# Fitting an antibody to a bacterial transcriptional regulator

How do you grip a surface that is oily in one place, basic in another and acidic in a third? The target, a bacterial transcriptional regulator, presents this mixture across helices, strands and loops. An antibody Fv that covers it displaces water, so the polar groups it buries need new partners.

Target sequence: MADKKIVDEIHKIANRRGNGQLRREIWADQYGVVTRYNLAYINHRLSQGDNGRVIGYDNAHGFHHRHYLGGIEAVDFISFEQIEDCFQKDWTSLRRN

Starting Fv: VH: QVQLQESGPGLVKPSETLSLTCTVSGFSISNNFWHWVRQAPGKGLEWLGVIVDADNAKYNTPFTSRLTISVDTSKNQFSLKLSSVTAADTAVYYCARQLGSSLDHWGQGTLVTVSS VL: EIVLTQSPDFQSVTPKEKVTITCRASQSVVASLHWYQQKPDQSPKLLIKHASTLMSGIPSRFSGSGSGTDFTLTINSLEAEDAATYYCQQGLRRPFTFGQGTKLEIK

Structure prediction before any mutation:
């Protein structure tokens, strides 16, 4: 049975250095297990590449990975909730600049 | 240590605007999602809305026409305005910080009574 | 909107007994289900996040379990200080919603 997208949220962030947004997409199977996710902070003034993605976490292409200031690295998956916590730390840290 | 403190008038007349401020200390307001939750006397918790630092808020559906949440980063504060109040808006109002998808720090709460 | 229904609404319990409170979601919240304790005239206190993760400083007699739609808070050997109202909350998506609450009293 195919998974379903259960969350699709956007939070627009207005700031003096350009518009940005937080995107949160989550898919789950029939048992309530997260199968796919995309968490992103997008700001086209802060990032010219990666479609404006400054910070992100997703599991596209068969592995869990982090987008951070133009770099990409694999992450050890423990739980989706841990991924959400990591994403929150990353984007809140950057917004202070 | 993160602390949140609600402040504002405890008595508001019907049809007027309820206005509250949450002062955050020990943590920068620019670093998180910030929530308002209320509790009518003897009742349960009701989520009002959230803001992420940039005057972009999401509101619970019943409040979309009456509720404004805003941020003042220079004072490390976020605020709530609820217009056209009635006795049904009498409640303890809490501000809270988001951790993951939970609310880990709450203010002490402030009772607002709507009465003539 | 995701509705959370707690059971029971009220329970009078004897110290040292095991207490179980349930929270049922109208649709899956995955593990984005959190438990709060609220004592009279106090703000809610986060006990358990993400269904089962005990917050720092919370006694080990509290535990949580479940995923999807059915969740349980357990107090293993109740103490007098645990008299309070308990709420579940889902944070999977907005609006955040709370269960109606479960009040525990000590006999």
């Amino acid at each position: 049975m195919a998974d379903k997208k259960i969350v699709d949220e956007i939070h627009k962030i207005a700031n003096r250095r350009g518009n940005g947004q937080l995107r949160r997409e989550i898919w789950a199977d029939q048992y309530g297990v997260v199968t796919r996710y995309n968490l992103a902070y997008i700001n086209h003034r802060l990032s010219q590449g990666d479609n404006g993605r400054v910070i992100g976490y997703d599991n596209a292409h068969g592995f869990h990975h982090r987008h951070y200031l133009g770099g990409i690295e694999a992450v050890d998956f423990i739980s989706f909730e841990q991924i959400e916590d990591c994403f929150q730390k990353d984007w809140t840290s950057l917004r202070r600049n | 240590q993160v602390q949140l403190q609600e402040s504002g008038p405890g008595l508001v007349k019907p049809s007027e605007t309820l206005s509250l401020t949450c002062t955050v200390s020990g943590f920068s307001i620019s670093n998180n999602f910030w929530h308002w939750v209320r509790q009518a006397p003897g009742k349960g918790l009701e989520w009002l809305g959230v803001i992420v630092d940039a005057d972009n808020a999401k509101y619970n559906t019943p409040f979309t026409s009456r509720l404004t949440i805003s941020v003042d980063t220079s004072k490390n504060q976020f605020s709530l305005k609820l217009s056209s109040v009635t006795a049904a808006d009498t409640a303890v109002y809490y501000c809270a910080r988001q951790l993951g998808s939970s609310l880990d720090h709450w203010g002490q709460g402030t009772l607002v009574t709507v009465s003539s | 909107e995701i509705v959370l229904t707690q059971s029971p609404d009220f329970q009078s319990v004897t110290p040292k007994e095991k207490v179980t409170i349930t929270c049922r979601a109208s649709q899956s919240v995955v593990a984005s289900l959190h438990w709060y304790q609220q004592k009279p005239d106090q703000s809610p206190k986060l006990l358990i996040k993400h269904a089962s993760t005990l917050m720092s400083g919370i006694p080990s007699r509290f535990s949580g379990s479940g995923s999807g739609t059915d969740f349980t808070l357990t107090i293993n050997s109740l103490e007098a200080e645990d008299a309070a109202t308990y709420y579940c909350q889902q944070g999977l998506r907005r609006p955040f919603t709370f269960g109606q609450g479960t009040k525990l009293e000590i006999k």

Every structure and binding effect here is computed from a model's assessment of the interface, and none is measured.

HC and LC mark the antibody's heavy and light chains, each numbered sequentially. Residues without either label belong to the target. Each mutant is built on and compared with the reference, the best design so far.

## HC Asp53→Pro and LC Leu92→Tyr

Problem: What happens when proline enters CDR-H2 and tyrosine enters CDR-L3?

Solution: The mutant comes out behind in the prediction. In the reference, HC Asp53 forms a salt bridge with Arg95, while LC Leu92 lies against Ile6 and Val7 and hydrogen-bonds through its backbone to Arg24. Proline cannot make that bridge, but the mutant has no reliable placement, so neither swap can be singled out.

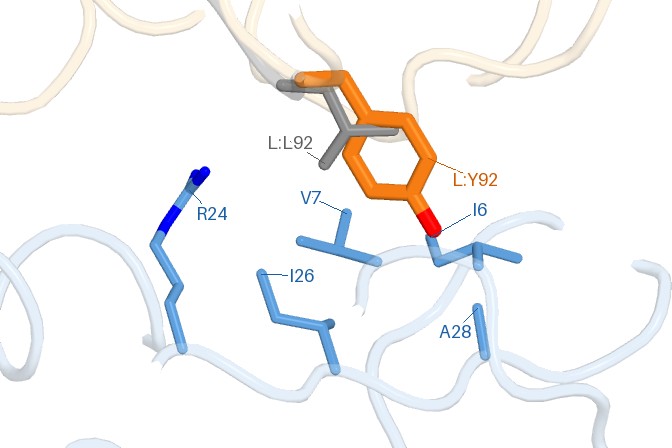
LC Leu92→Tyr overlaid on the reference pose near Ile6, Val7 and Arg24, with the old side chain gray, the new orange and target residues blue. Dashes in these pictures mark polar contacts in a single prediction; the text follows the consensus of the predictions, so the two can differ.

## HC Val52→Tyr and HC Ala54→Leu

Problem: Does CDR-H2 have use for larger side chains at these positions?

Solution: Predicted binding is weaker. HC Val52 rests against His11 and Trp91, and HC Ala54 has no consistent partner. The model cannot place the mutant with confidence, leaving the cause open.

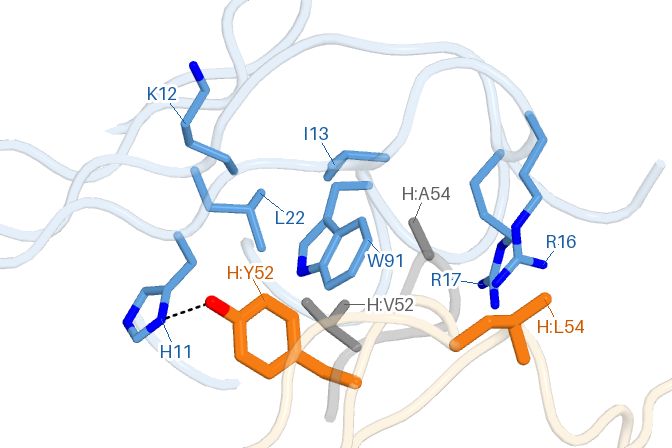
HC Val52→Tyr and HC Ala54→Leu, with His11, Arg16 and Trp91.

## HC Ser30→Glu and LC Val30→Leu

Problem: What about an acid in CDR-H1 and a longer hydrocarbon in CDR-L1?

Solution: The pair is expected to help and becomes the reference. HC Ser30 only grazes Arg95, whereas the glutamate forms a salt bridge with Arg96. LC Leu30 keeps valine's contact with Val34 and also reaches Phe80. Elsewhere, HC Asn31 gains a hydrogen bond to the Leu94 backbone, and LC Leu92 leaves Ile6. Charge pairing, added nonpolar burial or both may be responsible.

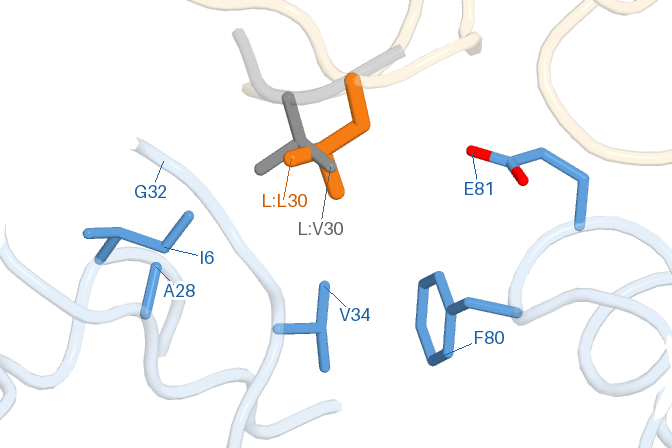
LC Val30→Leu, with Ile6, Val34 and Phe80.

## HC Ala54→Asp

Problem: How does a carboxylate fare in place of this CDR-H2 methyl group?

Solution: It comes out ahead in the prediction and is carried forward. Alanine merely brushes Ala14, while aspartate forms a salt bridge with Arg16 in a target loop. That pairing probably explains the gain, although CDR-H1 also rearranges: HC Phe27 and HC Ser28 gain contacts, while HC Glu30 loses its bridge and HC Asn32 its hydrogen bond to Gln88.

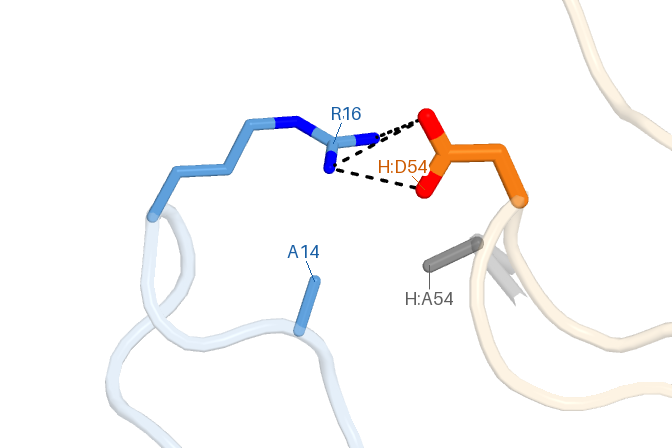
HC Ala54→Asp, with Ala14 and Arg16.

## HC Asp55→Tyr and LC Gly91→Gln

Problem: What follows from adding bulk to both CDR-H2 and CDR-L3?

Solution: The result is a large predicted loss. HC Asp55 has no settled contact, and the tyrosine lies along Lys12, Ile13 and Ala14. However, the backbone hydrogen bond from LC Gly91 to Arg24 dwindles to a glancing contact with glutamine. Glycine may permit a close approach that glutamine cannot, though the tyrosine could also be costly.

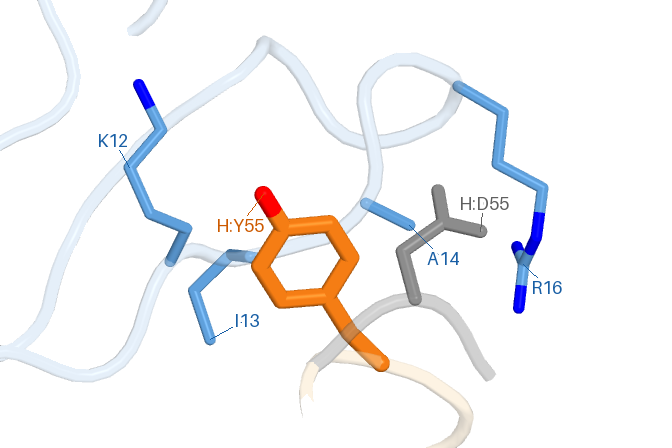
HC Asp55→Tyr, with Lys12, Ile13 and Ala14.

## HC Asn32→Gly and LC His50→Val

Problem: Suppose we take polar groups out of CDR-H1 and CDR-L2?

Solution: Predicted binding is far weaker. HC Asn32 sits lightly against Gln88, Trp91 and Thr92, and LC His50 contacts Glu81. Glycine might loosen its loop, and valine offers an acid no polar partner, but these are guesses because the mutant's position is uncertain.

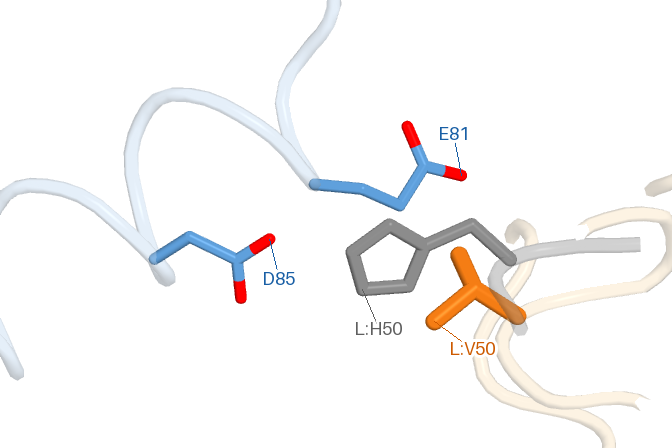
LC His50→Val, with Glu81 and Asp85.

## HC Asn31→Gly and HC Asp55→Leu

Problem: How does less side chain in CDR-H1 combine with more hydrocarbon in CDR-H2?

Solution: This mutant falls far behind in the prediction. HC Asn31 hydrogen-bonds to Arg17 and the Trp91 backbone and nestles against Trp91 and Arg95. Glycine retains only the bond from its own backbone to Thr92. The leucine, replacing an unengaged aspartate, reaches His11, Lys12, Ile13, Leu22 and Trp91, while HC Phe33 loses Trp91. The new contacts apparently do not repay what is disturbed.

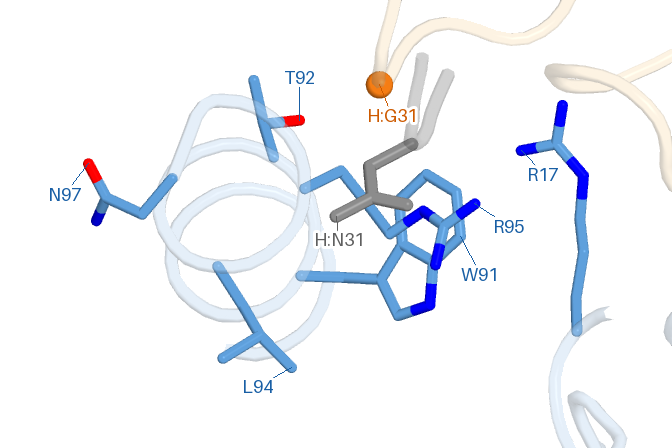
HC Asn31→Gly, with Arg17, Trp91, Thr92 and Arg95.

## HC Asp54→Arg

Problem: What does reversing this charge do?

Solution: It is expected to hurt badly. The salt bridge to Arg16 disappears, and the new arginine scarcely meets that residue. Several CDR-H1 contacts go too. A positive side chain is probably ill suited to an already basic loop.

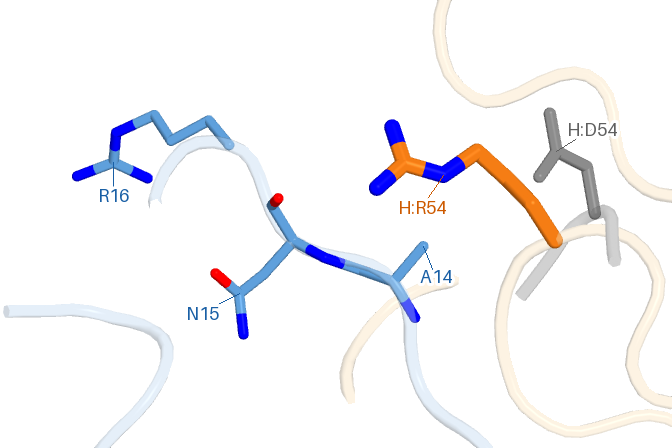
HC Asp54→Arg, with Ala14, Asn15 and Arg16.

## HC Asp54→Tyr and HC Lys58→Thr

Problem: Can an aromatic ring serve here, alongside a shorter residue later in CDR-H2?

Solution: The pair gives a predicted loss. Tyrosine leans on Arg16 and Arg17 but forms no salt bridge, and threonine keeps little of lysine's contact with His11. Packing seems a poor substitute for charge at HC position 54, though the second swap clouds the comparison.

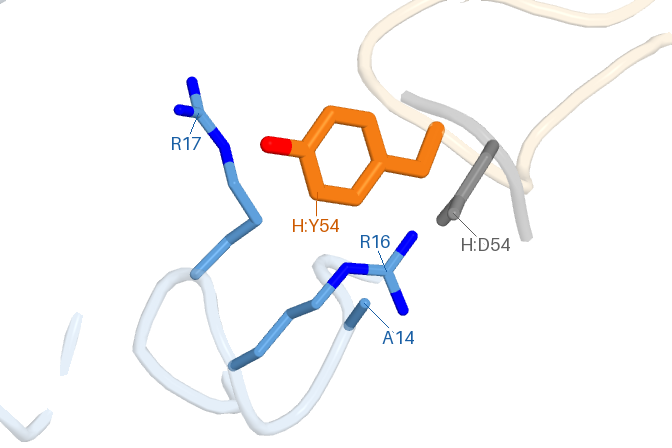
HC Asp54→Tyr, with Ala14, Arg16 and Arg17.

## HC Val52→Trp and HC Lys58→Ser

Problem: What if one CDR-H2 neighbour of His11 grows while another shrinks?

Solution: Predicted binding is stronger, and both swaps join the reference. Valine contacts His11 and Trp91. Tryptophan keeps His11 and adds a hydrogen bond to the Lys12 backbone, which valine's side chain cannot offer. Serine gives up lysine's contact with His11, and HC Asp54 now also meets Ala14. The indole is a plausible contributor, but neither swap is tested alone.

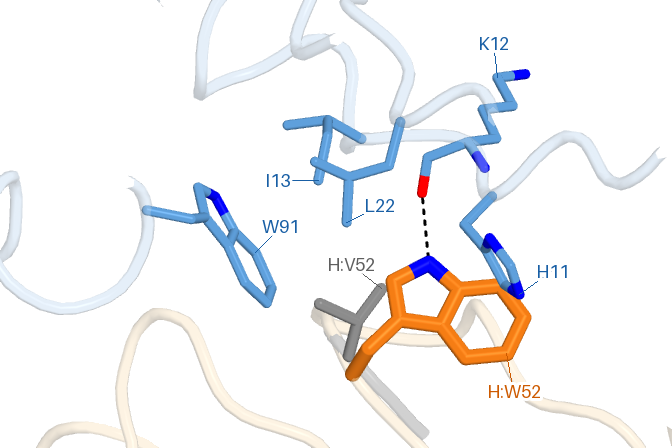
HC Val52→Trp, with His11, Lys12 and Trp91.

## HC Asp53→Asn

Problem: Does it matter if an acid becomes an amide of similar size?

Solution: The predicted loss is large. In the reference, HC Asp53 touches Ile13, hydrogen-bonds to the Ala14 backbone and forms a salt bridge with Arg17. The mutant yields no dependable pose, but since the shape changes so little, the missing charge is the likeliest cause.

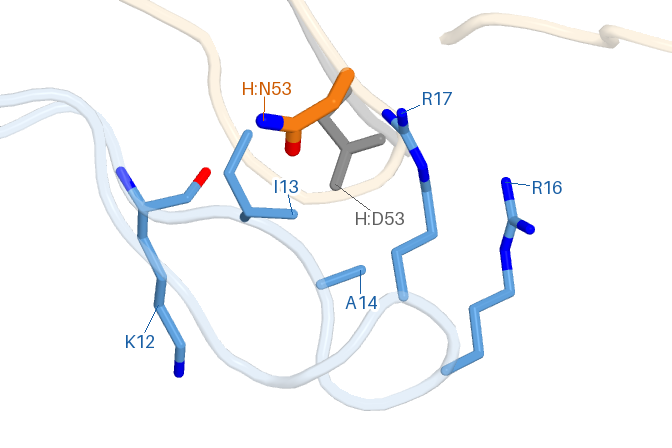
HC Asp53→Asn overlaid on the reference pose, with Ile13, Ala14 and Arg17.

## HC Trp52→Val and HC Asp54→Ala

Problem: What happens when these positions return to their starting residues?

Solution: The mutant comes out far behind in the prediction. Valine contacts Ile13 and Trp91 but lacks tryptophan's hold on His11 and Lys12. Alanine loses Ala14 and the Arg16 bridge. HC Asp53 and HC Asn31 also lose their bonds to Arg17, suggesting that these contacts support one another.

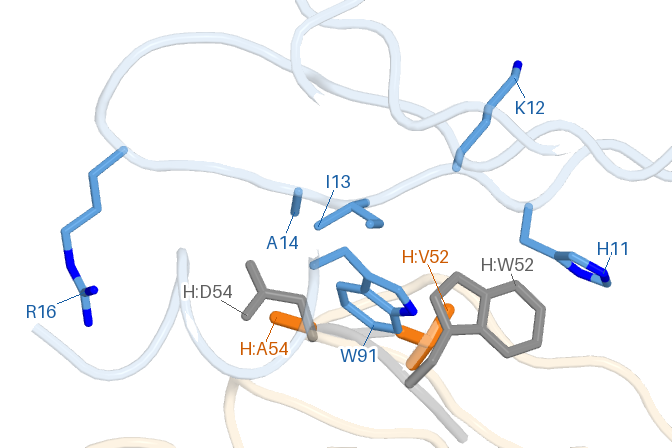
HC Trp52→Val and HC Asp54→Ala, with His11, Lys12, Arg16 and Trp91.

## HC Glu30→Tyr

Problem: How does a ring compare with the acid in CDR-H1?

Solution: Predicted binding is much weaker. Glutamate lies against Arg95, whereas tyrosine goes to Arg17 and Asn97. HC Asp54 gains a bridge to Arg17, but HC Asn31 loses its hydrogen bonds to Arg17 and Trp91, and HC Ser28 leaves Arg95. The ring appears to disrupt its neighbours.

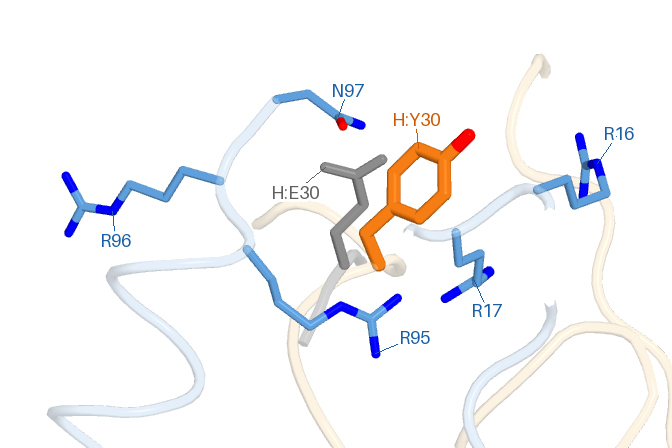
HC Glu30→Tyr, with Arg17, Arg95 and Asn97.

## HC Trp52→Val and LC Arg93→Leu

Problem: What do plain hydrocarbon side chains achieve beside the target's strands?

Solution: Together they are expected to hurt greatly. Valine touches Trp91 but gives up His11 and the bond to the Lys12 backbone. LC Arg93 hydrogen-bonds to the Ile6 backbone, while leucine only skims Ile6 and Val7. Each swap removes a hydrogen-bond donor, so either could matter.

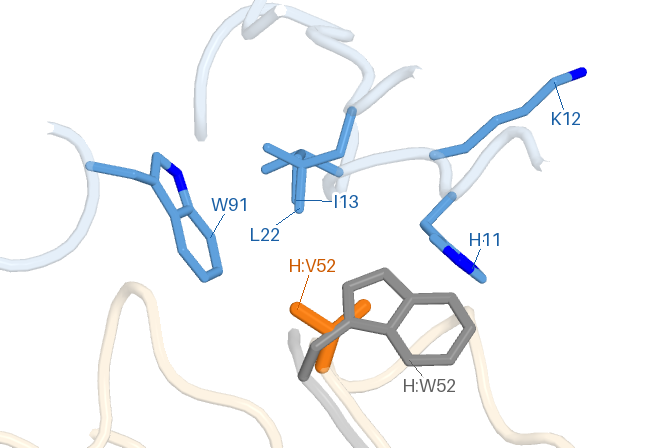
HC Trp52→Val, with His11, Lys12 and Trp91.

## LC Ala31→Arg

Problem: What comes of placing a positive charge near Glu81?

Solution: Predicted binding is essentially unchanged, so alanine stays. It contacts Glu81 and hydrogen-bonds to it through the backbone. Arginine keeps the contact, lacks that bond and forms no salt bridge. Nearby opposite charges do not always pair.

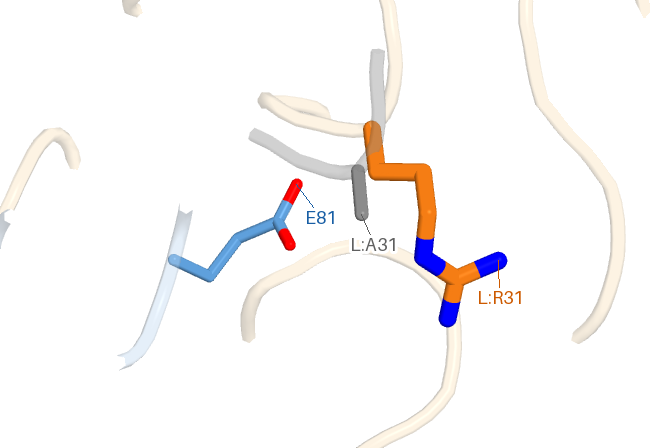
LC Ala31→Arg, with Glu81.

## HC Trp52→Gln and LC Arg94→His

Problem: How does His11 take to new partners from both chains?

Solution: The swaps bring a large predicted loss. In the reference both residues press against His11, with HC Trp52 hydrogen-bonding to the Lys12 backbone and LC Arg94 to His11 itself. The replacements may lack the necessary shape or reach, but no trustworthy pose is available to show it.

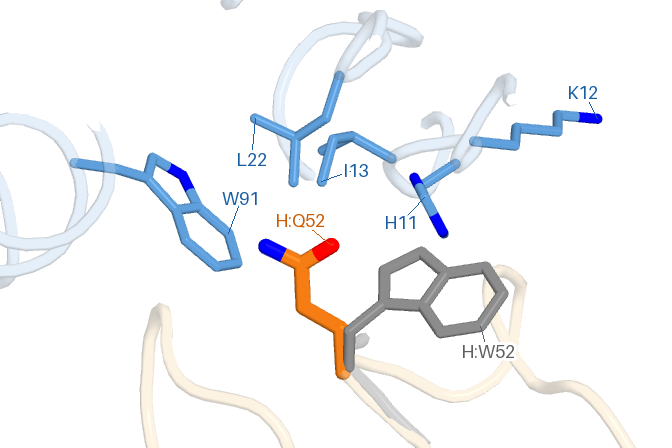
HC Trp52→Gln overlaid on the reference pose, with His11 and Lys12.

## HC Phe33→Glu

Problem: Can an acid take the place of this CDR-H1 ring?

Solution: The mutant trails far behind in the prediction. HC Phe33 sits among His11, Leu22 and Trp91. The mutant cannot be placed reliably, but burying a carboxylate in this largely nonpolar patch would probably be expensive.

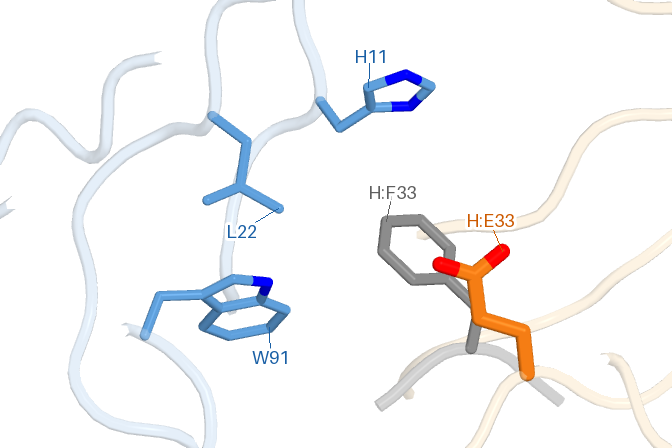
HC Phe33→Glu, with His11, Leu22 and Trp91.

## What does this target want?

The best design carries HC Ser30→Glu, HC Val52→Trp, HC Ala54→Asp, HC Lys58→Ser and LC Val30→Leu. It comes out far ahead of the start in the prediction, with a confidently modelled interface.

Final Fv: VH: QVQLQESGPGLVKPSETLSLTCTVSGFSIENNFWHWVRQAPGKGLEWLGVIWDDDNASYNTPFTSRLTISVDTSKNQFSLKLSSVTAADTAVYYCARQLGSSLDHWGQGTLVTVSS VL: EIVLTQSPDFQSVTPKEKVTITCRASQSVLASLHWYQQKPDQSPKLLIKHASTLMSGIPSRFSGSGSGTDFTLTINSLEAEDAATYYCQQGLRRPFTFGQGTKLEIK

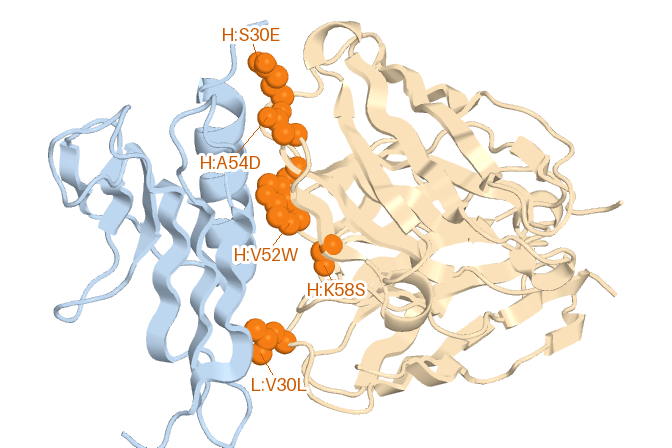
The whole final complex, with the target pale blue, the antibody pale orange and side chains that differ from the start as orange spheres.

The predictions favor aspartates at HC positions 53 and 54, facing Arg17 and Arg16, and the ring of HC Phe33 against His11, Leu22 and Trp91. They also prefer glutamate to tyrosine at HC position 30, beside Arg95. Single swaps support each of these choices.

On the weaker evidence of paired swaps, they favor HC Trp52 with HC Ser58, a nonpolar LC Leu30 against Ile6 and Val34, and the hydrogen-bonding side chains of HC Asn31, LC Arg93 and LC Arg94. The modelled interface also includes CDR-H3 backbone bonds to Gln88 and a bridge from LC Lys49 to Asp85, which no swap tests.

The predictions argue against neutralizing or reversing the acids facing the basic loop, putting charge into the nonpolar patch, and giving up established hydrogen bonds for extra packing.